Interviewer: What surface does the binder cover?

Designer: A mostly beta-strand face and adjoining loops on the C2 domain of rat inactive phospholipase C-like protein 1, where acidic and hydrophobic side chains mingle. The binder is a nanobody, and both chains are numbered sequentially. All complexes here are computer models, so every outcome is a prediction.

Interviewer: The target sequence is RDEVSYFSANTKGIVPGVSPLLLHIKIISGQNFPKPKGACAKGDVIDPYVCVEIHGIPADCSEQRTKTVQQNSDNPIFDETFEFQVNLPELTMVRFVILDDDYIGDEFIGQYTIPFECLQPGYRHVPLRS

The starting nanobody is EVQLVESGGGLVQAGGSLGLSCSASGLTISDYLMGWYRQAPGKQREFVARIWLFGGTDYADTVKGRFTISRDNAKNTVYLQMNSLKPEDTAVYYCSSLDYDFEKYWGQGTLVTVSS

Predicted structure:
Amino acid sequence: RDEVSYFSANTKGIVPGVSPLLLHIKIISGQNFPKPKGACAKGDVIDPYVCVEIHGIPADCSEQRTKTVQQNSDNPIFDETFEFQVNLPELTMVRFVILDDDYIGDEFIGQYTIPFECLQPGYRHVPLRS
Amino acid sequence: EVQLVESGGGLVQAGGSLGLSCSASGLTISDYLMGWYRQAPGKQREFVARIWLFGGTDYADTVKGRFTISRDNAKNTVYLQMNSLKPEDTAVYYCSSLDYDFEKYWGQGTLVTVSS
């Protein structure tokens, strides 16, 4: 099963009603990432990385990426933490995108999108959708 | 039909600067992961720079600090500003796009020659 493990936590802003929420996400690891469409099966192991996208009002839109883990589709370890500013949580979607970092161009592996308000604190596993 | 058209290539002296443009039609660049790649004669195509949907950027180590990717969403154009050029930067530069619906597009390339 294609999965990304992450840890998330939310904190309120410093000044109530004026400050945005801060979302802390740690991208821990992947499991059994599929090969990109059209990839040669024999000897063609992906170099995955995870991009976390925040979609919402223009002020909240942003993305950050993990480093690329070379030659590992089975259980790549990313172990990277990101902070995101979320001014309007009720309009915010969080998207995890997994890409293959290829010399000739990035290849899409999978994604998962969840409303910010549905994002639960703590250790989570998310299935990838294509 | 999606088209990516690179322009701005040419001959430049080492230490000089050159700006490349990639004009897109048939797609909206802010919906795509856009990038620049290059291929020197007899070598494998290599990553240069990329810009994500919301303006995040990433660079190859060999160009970091010298090259800047940017875009103008109103003109639907991606740019690569190349400063402090070296002879090893000589290559055909390609613009690319990646749609999260799995479609990937390439331009035809623009030649950059850096003379010593």
């Amino acid at each position: 099963r294609d999965e990304v493990s992450y840890f998330s936590a939310n904190t309120k802003g410093i000044v109530p009603g004026v400050s945005p929420l801060l979302l802390h996400i740690k991208i821990i690891s992947g499991q059994n990432f599929p090969k990109p469409k059209g990839a040669c099966a024999k000897g063609d192991v992906i170099d995955p990385y995870v991009c976390v996208e925040i979609h919402g009002i223009p002020a909240d839109c942003s993305e950050q990426r993990t480093k690329t883990v070379q030659q590992n589709s089975d259980n790549p370890i990313f172990d990277e933490t990101f902070e995101f500013q979320v001014n309007l949580p009720e309009l915010t979607m969080v998207r995890f995108v997994i890409l293959d970092d290829d010399y000739i161009g990035d290849e899409f592996i999978g994604q998962y999108t969840i409303p910010f308000e549905c994002l639960q604190p703590g250790y989570r596993h998310v299935p990838l959708r294509s | 039909e999606v088209q990516l058209v690179e322009s701005g290539g040419g001959l430049v002296q080492a230490g000089g600067s050159l700006g490349l443009s990639c004009s897109a039609s048939g797609l909206t660049i802010s919906d795509y992961l856009m990038g620049w790649y290059r291929q020197a004669p007899g070598k494998q195509r290599e990553f240069v720079a990329r810009i994500w949907l919301f303006g995040g950027t990433d660079y190859a180590d060999t160009v970091k600090g010298r090259f800047t990717i940017s875009r103008d969403n109103a003109k639907n154009t991606v740019y690569l500003q190349m400063n402090s050029l070296k002879p090893e930067d000589t290559a055909v530069y390609y613009c690319s796009s990646l749609d999260y619906d799995f479609e990937k597009y390439w331009g035809q390339g623009t030649l950059v020659t850096v003379s010593s």

Our template is always the best design so far. What about F54Y/G56H in CDR2?

Designer: F54 rests against target H55, C61, S62 and E63, and both residues' backbones hydrogen-bond to E63. The variant is predicted to bind more weakly. Its pose is uncertain, and neither mutation can be singled out.

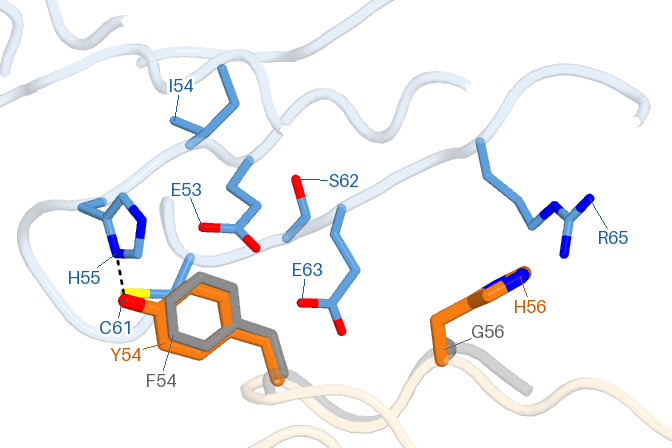
F54Y/G56H near target H55, C61, S62 and E63, with old side chains gray, new ones orange and target residues blue. Throughout, dashed lines are the polar contacts of just the one model drawn; some don't hold up in repeat predictions, and the text doesn't count them.

Interviewer: And F54M?

Designer: It replaces the same ring, and predicted binding is far weaker. No reliable pose emerges; perhaps this patch needs phenylalanine's particular shape.

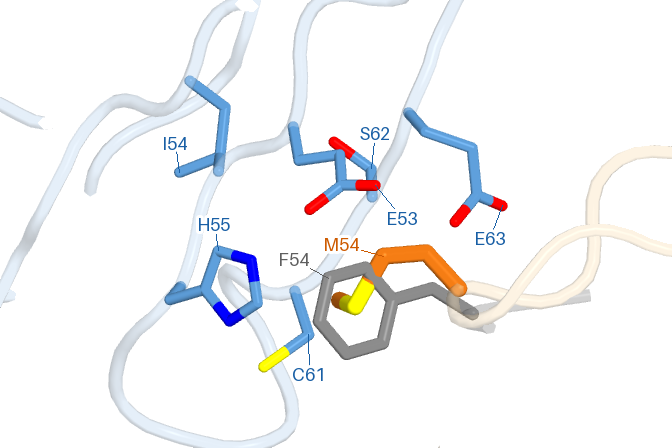
F54M overlaid on the template's pose, near target H55, C61 and E63.

Interviewer: What does G56T do?

Designer: G56 offers target E63 only a backbone hydrogen bond. The mutation is predicted to be strongly beneficial and enters the template. Threonine keeps that bond, packs against E63 and hydrogen-bonds to its side chain and backbone. A short hydroxyl-bearing side chain probably secures the loop here.

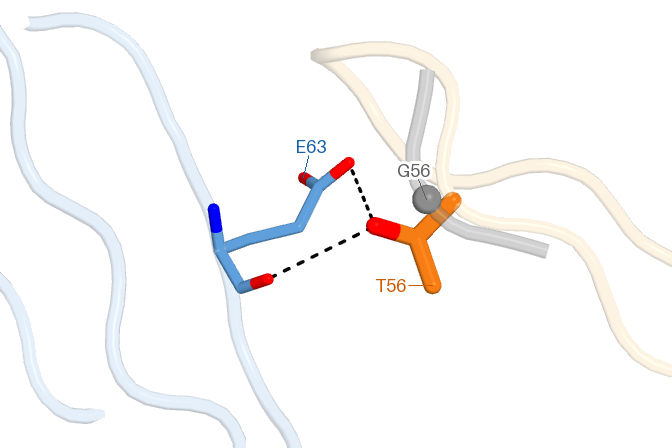
G56T beside target E63.

Interviewer: Next door, G55H?

Designer: G55 also bonds to target E63 through its backbone. The change is predicted to be neutral, so the template stays. Histidine keeps that bond and adds no contact.

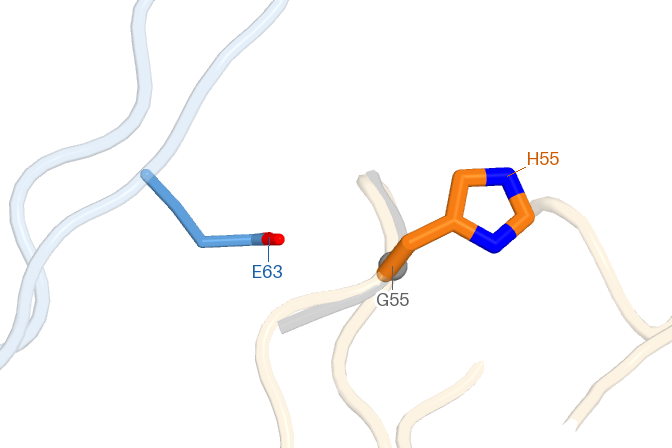
G55H beside target E63.

Interviewer: How about G55L/T56Q?

Designer: Both positions hydrogen-bond to target E63, and T56 also packs against it. This variant is far inferior by the score, with no dependable pose. Losing threonine's grip is a plausible cause, though leucine could contribute.

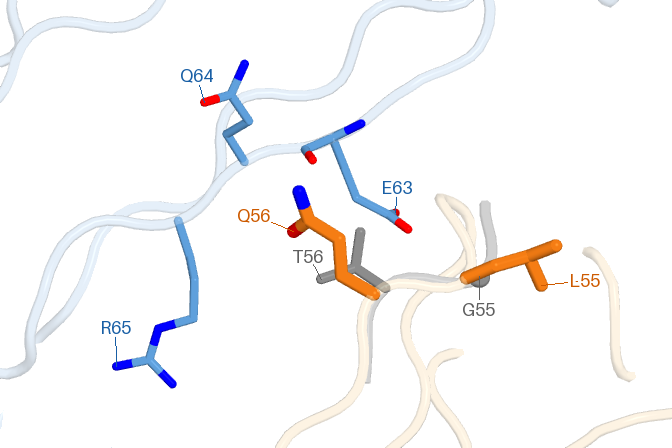
G55L/T56Q overlaid on the template's pose, near target E63, Q64 and R65.

Interviewer: And L53R?

Designer: L53 makes another backbone bond to target E63. Arginine is predicted to bind more weakly. It keeps that bond, touches target H55 and forms a salt bridge with E53, but approaches R95, whose positive charge may outweigh the gains.

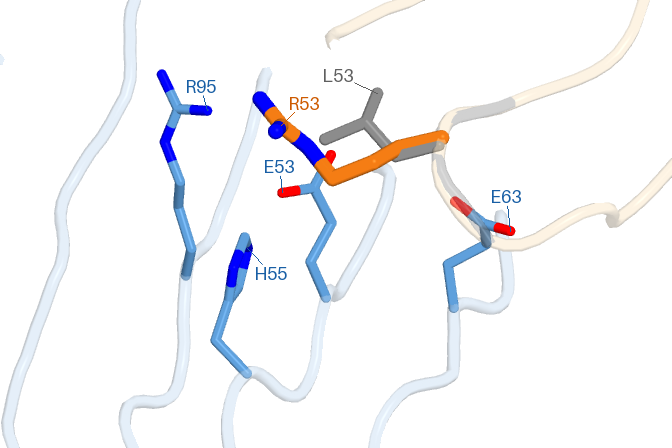
L53R among target E53, H55, E63 and R95.

Interviewer: What happens with R50T?

Designer: R50 forms salt bridges with target D101 and D106, while lying near R65. The mutation is predicted to be severely deleterious. The model finds no convincing pose, probably because a short, neutral residue cannot pair with those acids.

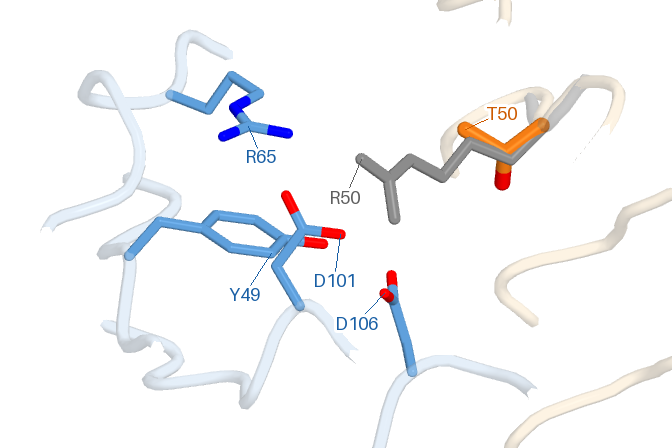
R50T overlaid on the template's pose, near target R65, D101 and D106.

Interviewer: In CDR1, L33I?

Designer: L33 leans on target D106. By the score, the variant is inferior. Isoleucine touches target L99 instead, suggesting that side-chain shape determines whether this position meets D106.

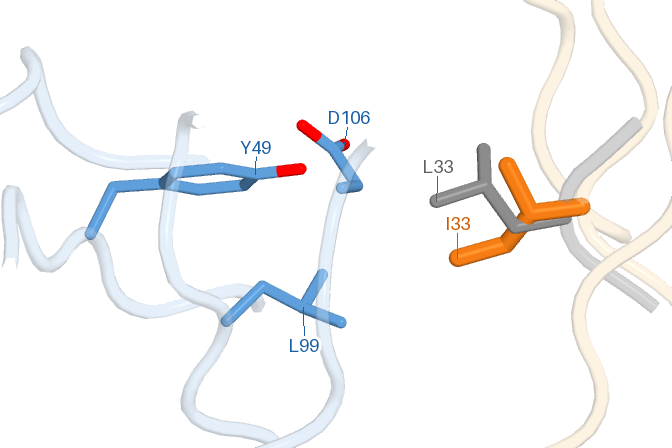
L33I with target Y49, L99 and D106.

Interviewer: In CDR3, F102L?

Designer: F102 contacts target F108 and S130. Predicted binding is about the same, and the template is unchanged. Leucine makes no lasting contact, so the ring apparently contributes little.

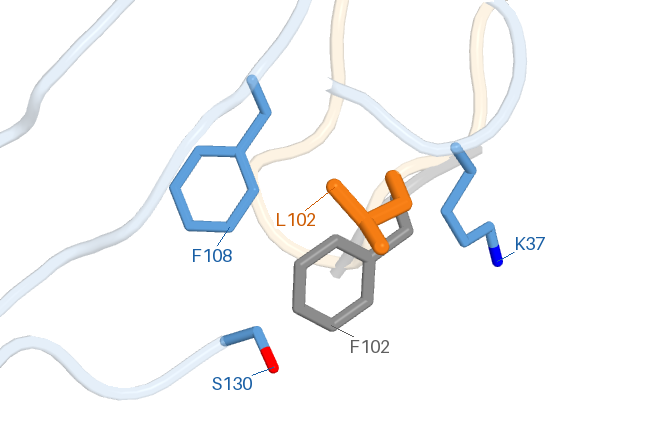
F102L near target F108 and S130.

Interviewer: What about W52F/D99L?

Designer: W52 lies against target Y49, E63 and R65, while D99 has no steady partner. The pair is predicted to bind more tightly and is carried forward. F52 keeps those contacts and adds target C51; the binder's L99 still has none. Binder Y100 gains target L99, and F102 loses its contacts. A better-fitting ring or one less acid could be responsible.

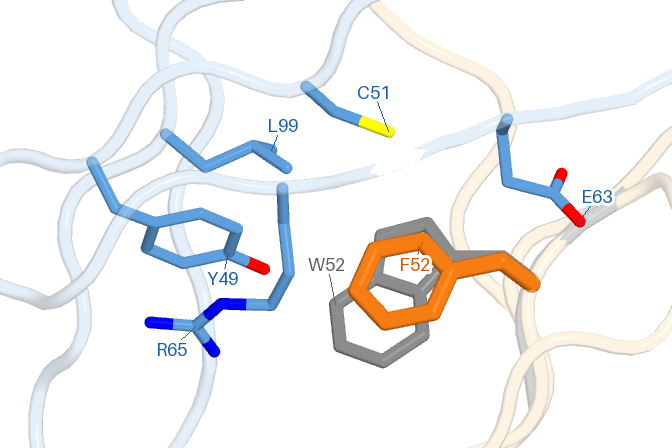
W52F with target Y49, C51, E63 and R65.

Interviewer: Then F52G?

Designer: That removes the ring covering target Y49, C51, E63 and R65. The variant is predicted to bind far more weakly. Glycine only grazes E63, presumably leaving a gap.

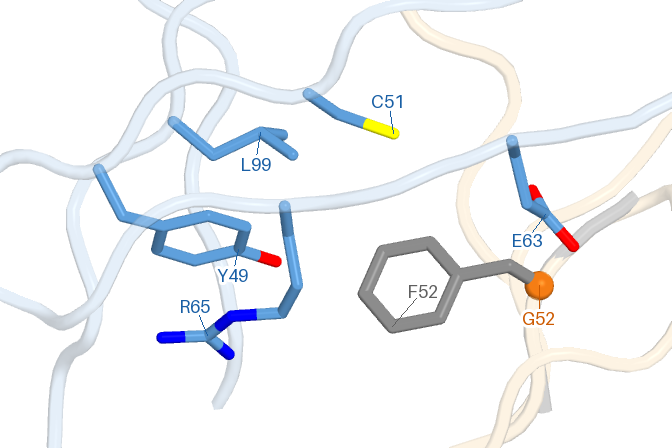
F52G with target Y49, C51, E63 and R65.

Interviewer: And F52W/T56G?

Designer: F52 covers that patch and T56 grips target E63; both revert to their starting residues. The result is far inferior by the score. Tryptophan touches the same residues, but glycine retains only its backbone bond. Given G56T's effect alone, losing threonine is probably the main cost.

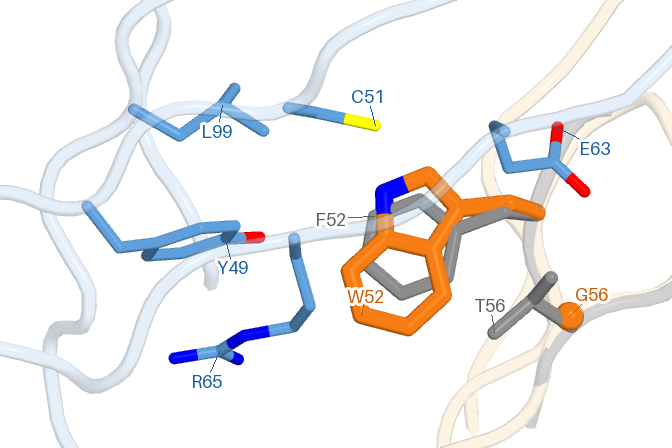
F52W/T56G with target Y49, C51, E63 and R65.

Interviewer: How does L98Y fare?

Designer: L98 sits against target D106, and replacing it with tyrosine is predicted to be deleterious. Y98 adds packing with target E107 and a hydrogen bond to F108's backbone, but binder Y37 loses its bond to D106's backbone. The larger ring may shift the fit.

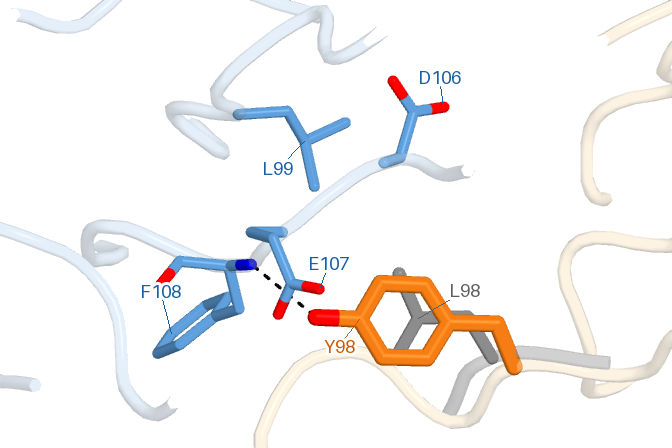
L98Y with target D106, E107 and F108.

Interviewer: What about the binder's D101G?

Designer: This aspartate touches target F108. The variant is superior by the score and becomes the template. Glycine hardly reaches F108, so contacts don't explain it. Removing a charge beside a hydrophobic ring, or freeing the loop, might help.

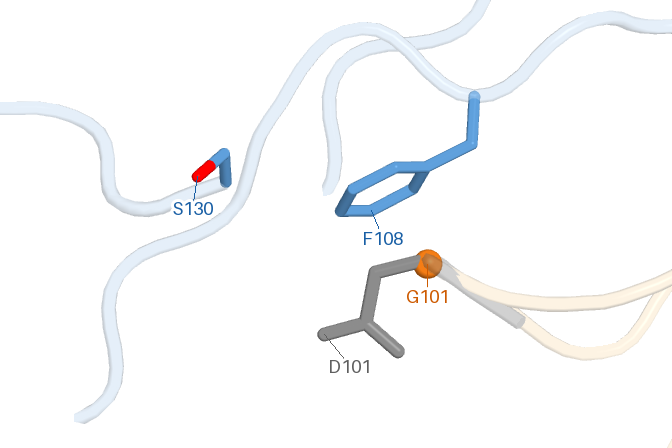
Binder D101G near target F108 and S130.

Interviewer: And L98S/K104Y?

Designer: L98 packs against target D106; K104 forms a salt bridge with E107 and bonds to I104's backbone. Together, the mutations are predicted to weaken binding greatly. Serine scarcely meets D106. Tyrosine contacts target G105 and D106, bonding to the latter's backbone, but the salt bridge is gone. Either loss could matter.

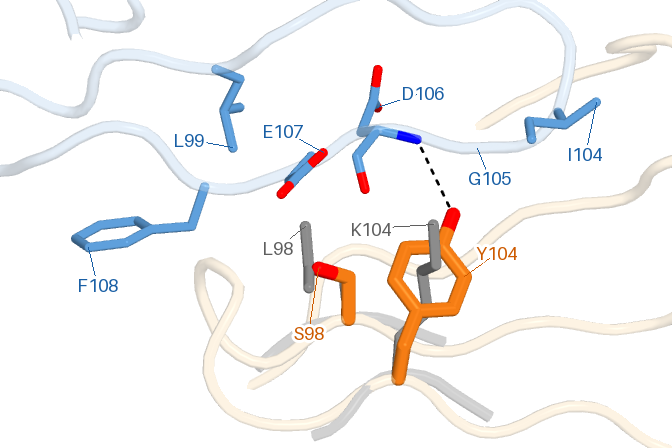
L98S/K104Y with target I104, G105, D106 and E107.

Interviewer: What does L33F/F52L do?

Designer: L33 touches target D106, and F52 spans Y49, C51, E63 and R65. The pair is predicted to be highly deleterious. F33 meets target L99 instead, as isoleucine does, while L52 loses Y49 and C51. Both changes may loosen the packing.

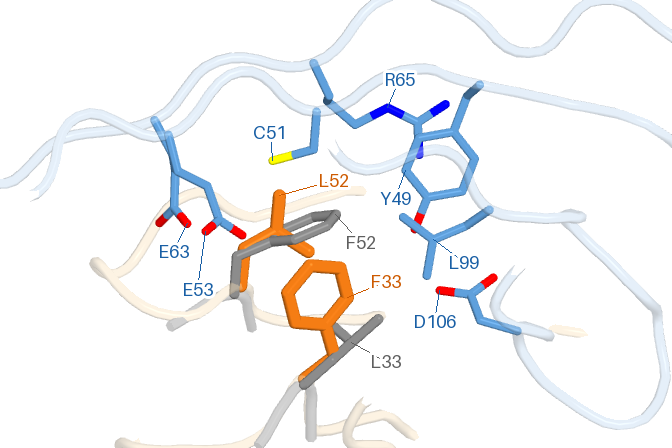
L33F/F52L with target Y49, C51, L99 and D106.

Interviewer: And F54N?

Designer: F54 still lies across target H55, C61, S62 and E63. With asparagine, predicted binding is much weaker and the pose unresolved. A small polar group, like flexible methionine, probably cannot replace the ring's flat surface.

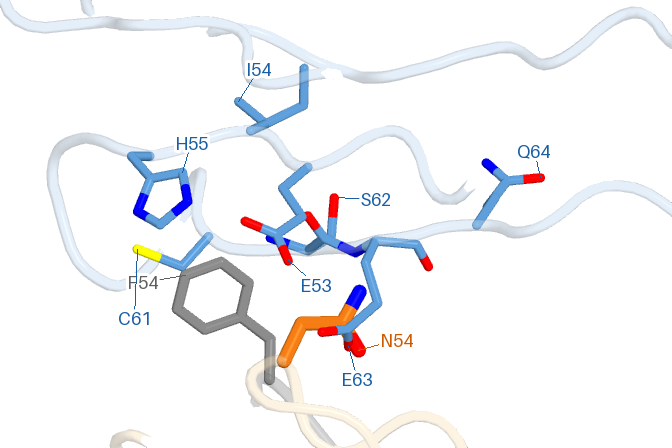
F54N overlaid on the template's pose, near target H55, C61 and E63.

Interviewer: What about G55S?

Designer: G55 contributes just its backbone bond to target E63. The mutation is predicted to be neutral and is not kept. Serine preserves the bond, as histidine does, suggesting the backbone does the work.

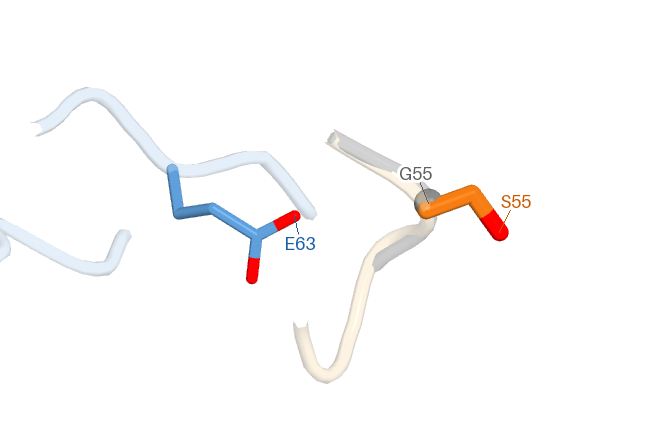
G55S beside target E63.

Interviewer: Which design is best overall?

Designer: The one carrying W52F/G56T/D99L/D101G. It is predicted to bind far more tightly than the start, with a confidently modelled interface.

Its sequence is EVQLVESGGGLVQAGGSLGLSCSASGLTISDYLMGWYRQAPGKQREFVARIFLFGTTDYADTVKGRFTISRDNAKNTVYLQMNSLKPEDTAVYYCSSLLYGFEKYWGQGTLVTVSS

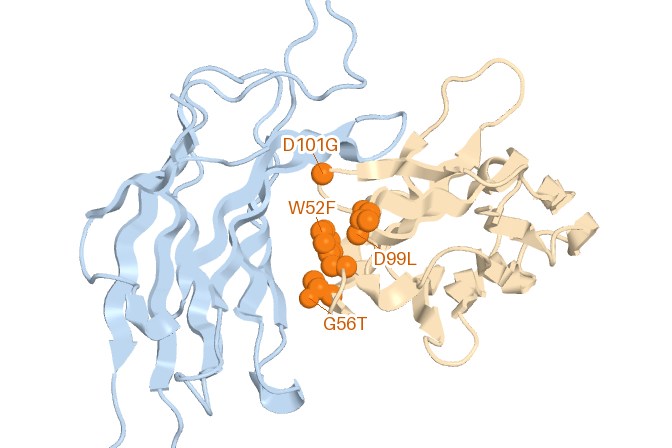
The final complex, with target pale blue, binder pale orange and side chains that differ from the start as orange spheres.

Interviewer: What does this target want from a binder?

Designer: The predictions favor a CDR2 whose backbone, from 53 to 56, hydrogen-bonds to target E63, reinforced by threonine at 56. They favor an aromatic ring at 52 over target Y49 and C51, phenylalanine at 54 against H55 and C61, and arginine at 50 facing the target's D101 and D106.

Leucines at binder 33 and 98 suit target D106, and glycine is preferred to aspartate at binder 101. Binder Y100 covers target V97, L99 and F108, while D58 and K104 pair with target R65 and E107, though none of those three is varied alone. Binder positions 55 and 102 tolerate some change.

The models argue against removing the rings at 52 and 54, the charge at 50 or the threonine at 56, and against arginine at 53 or tyrosine at 98. Those last two add contacts yet lower predicted affinity, so judge each new contact by what it may disturb nearby.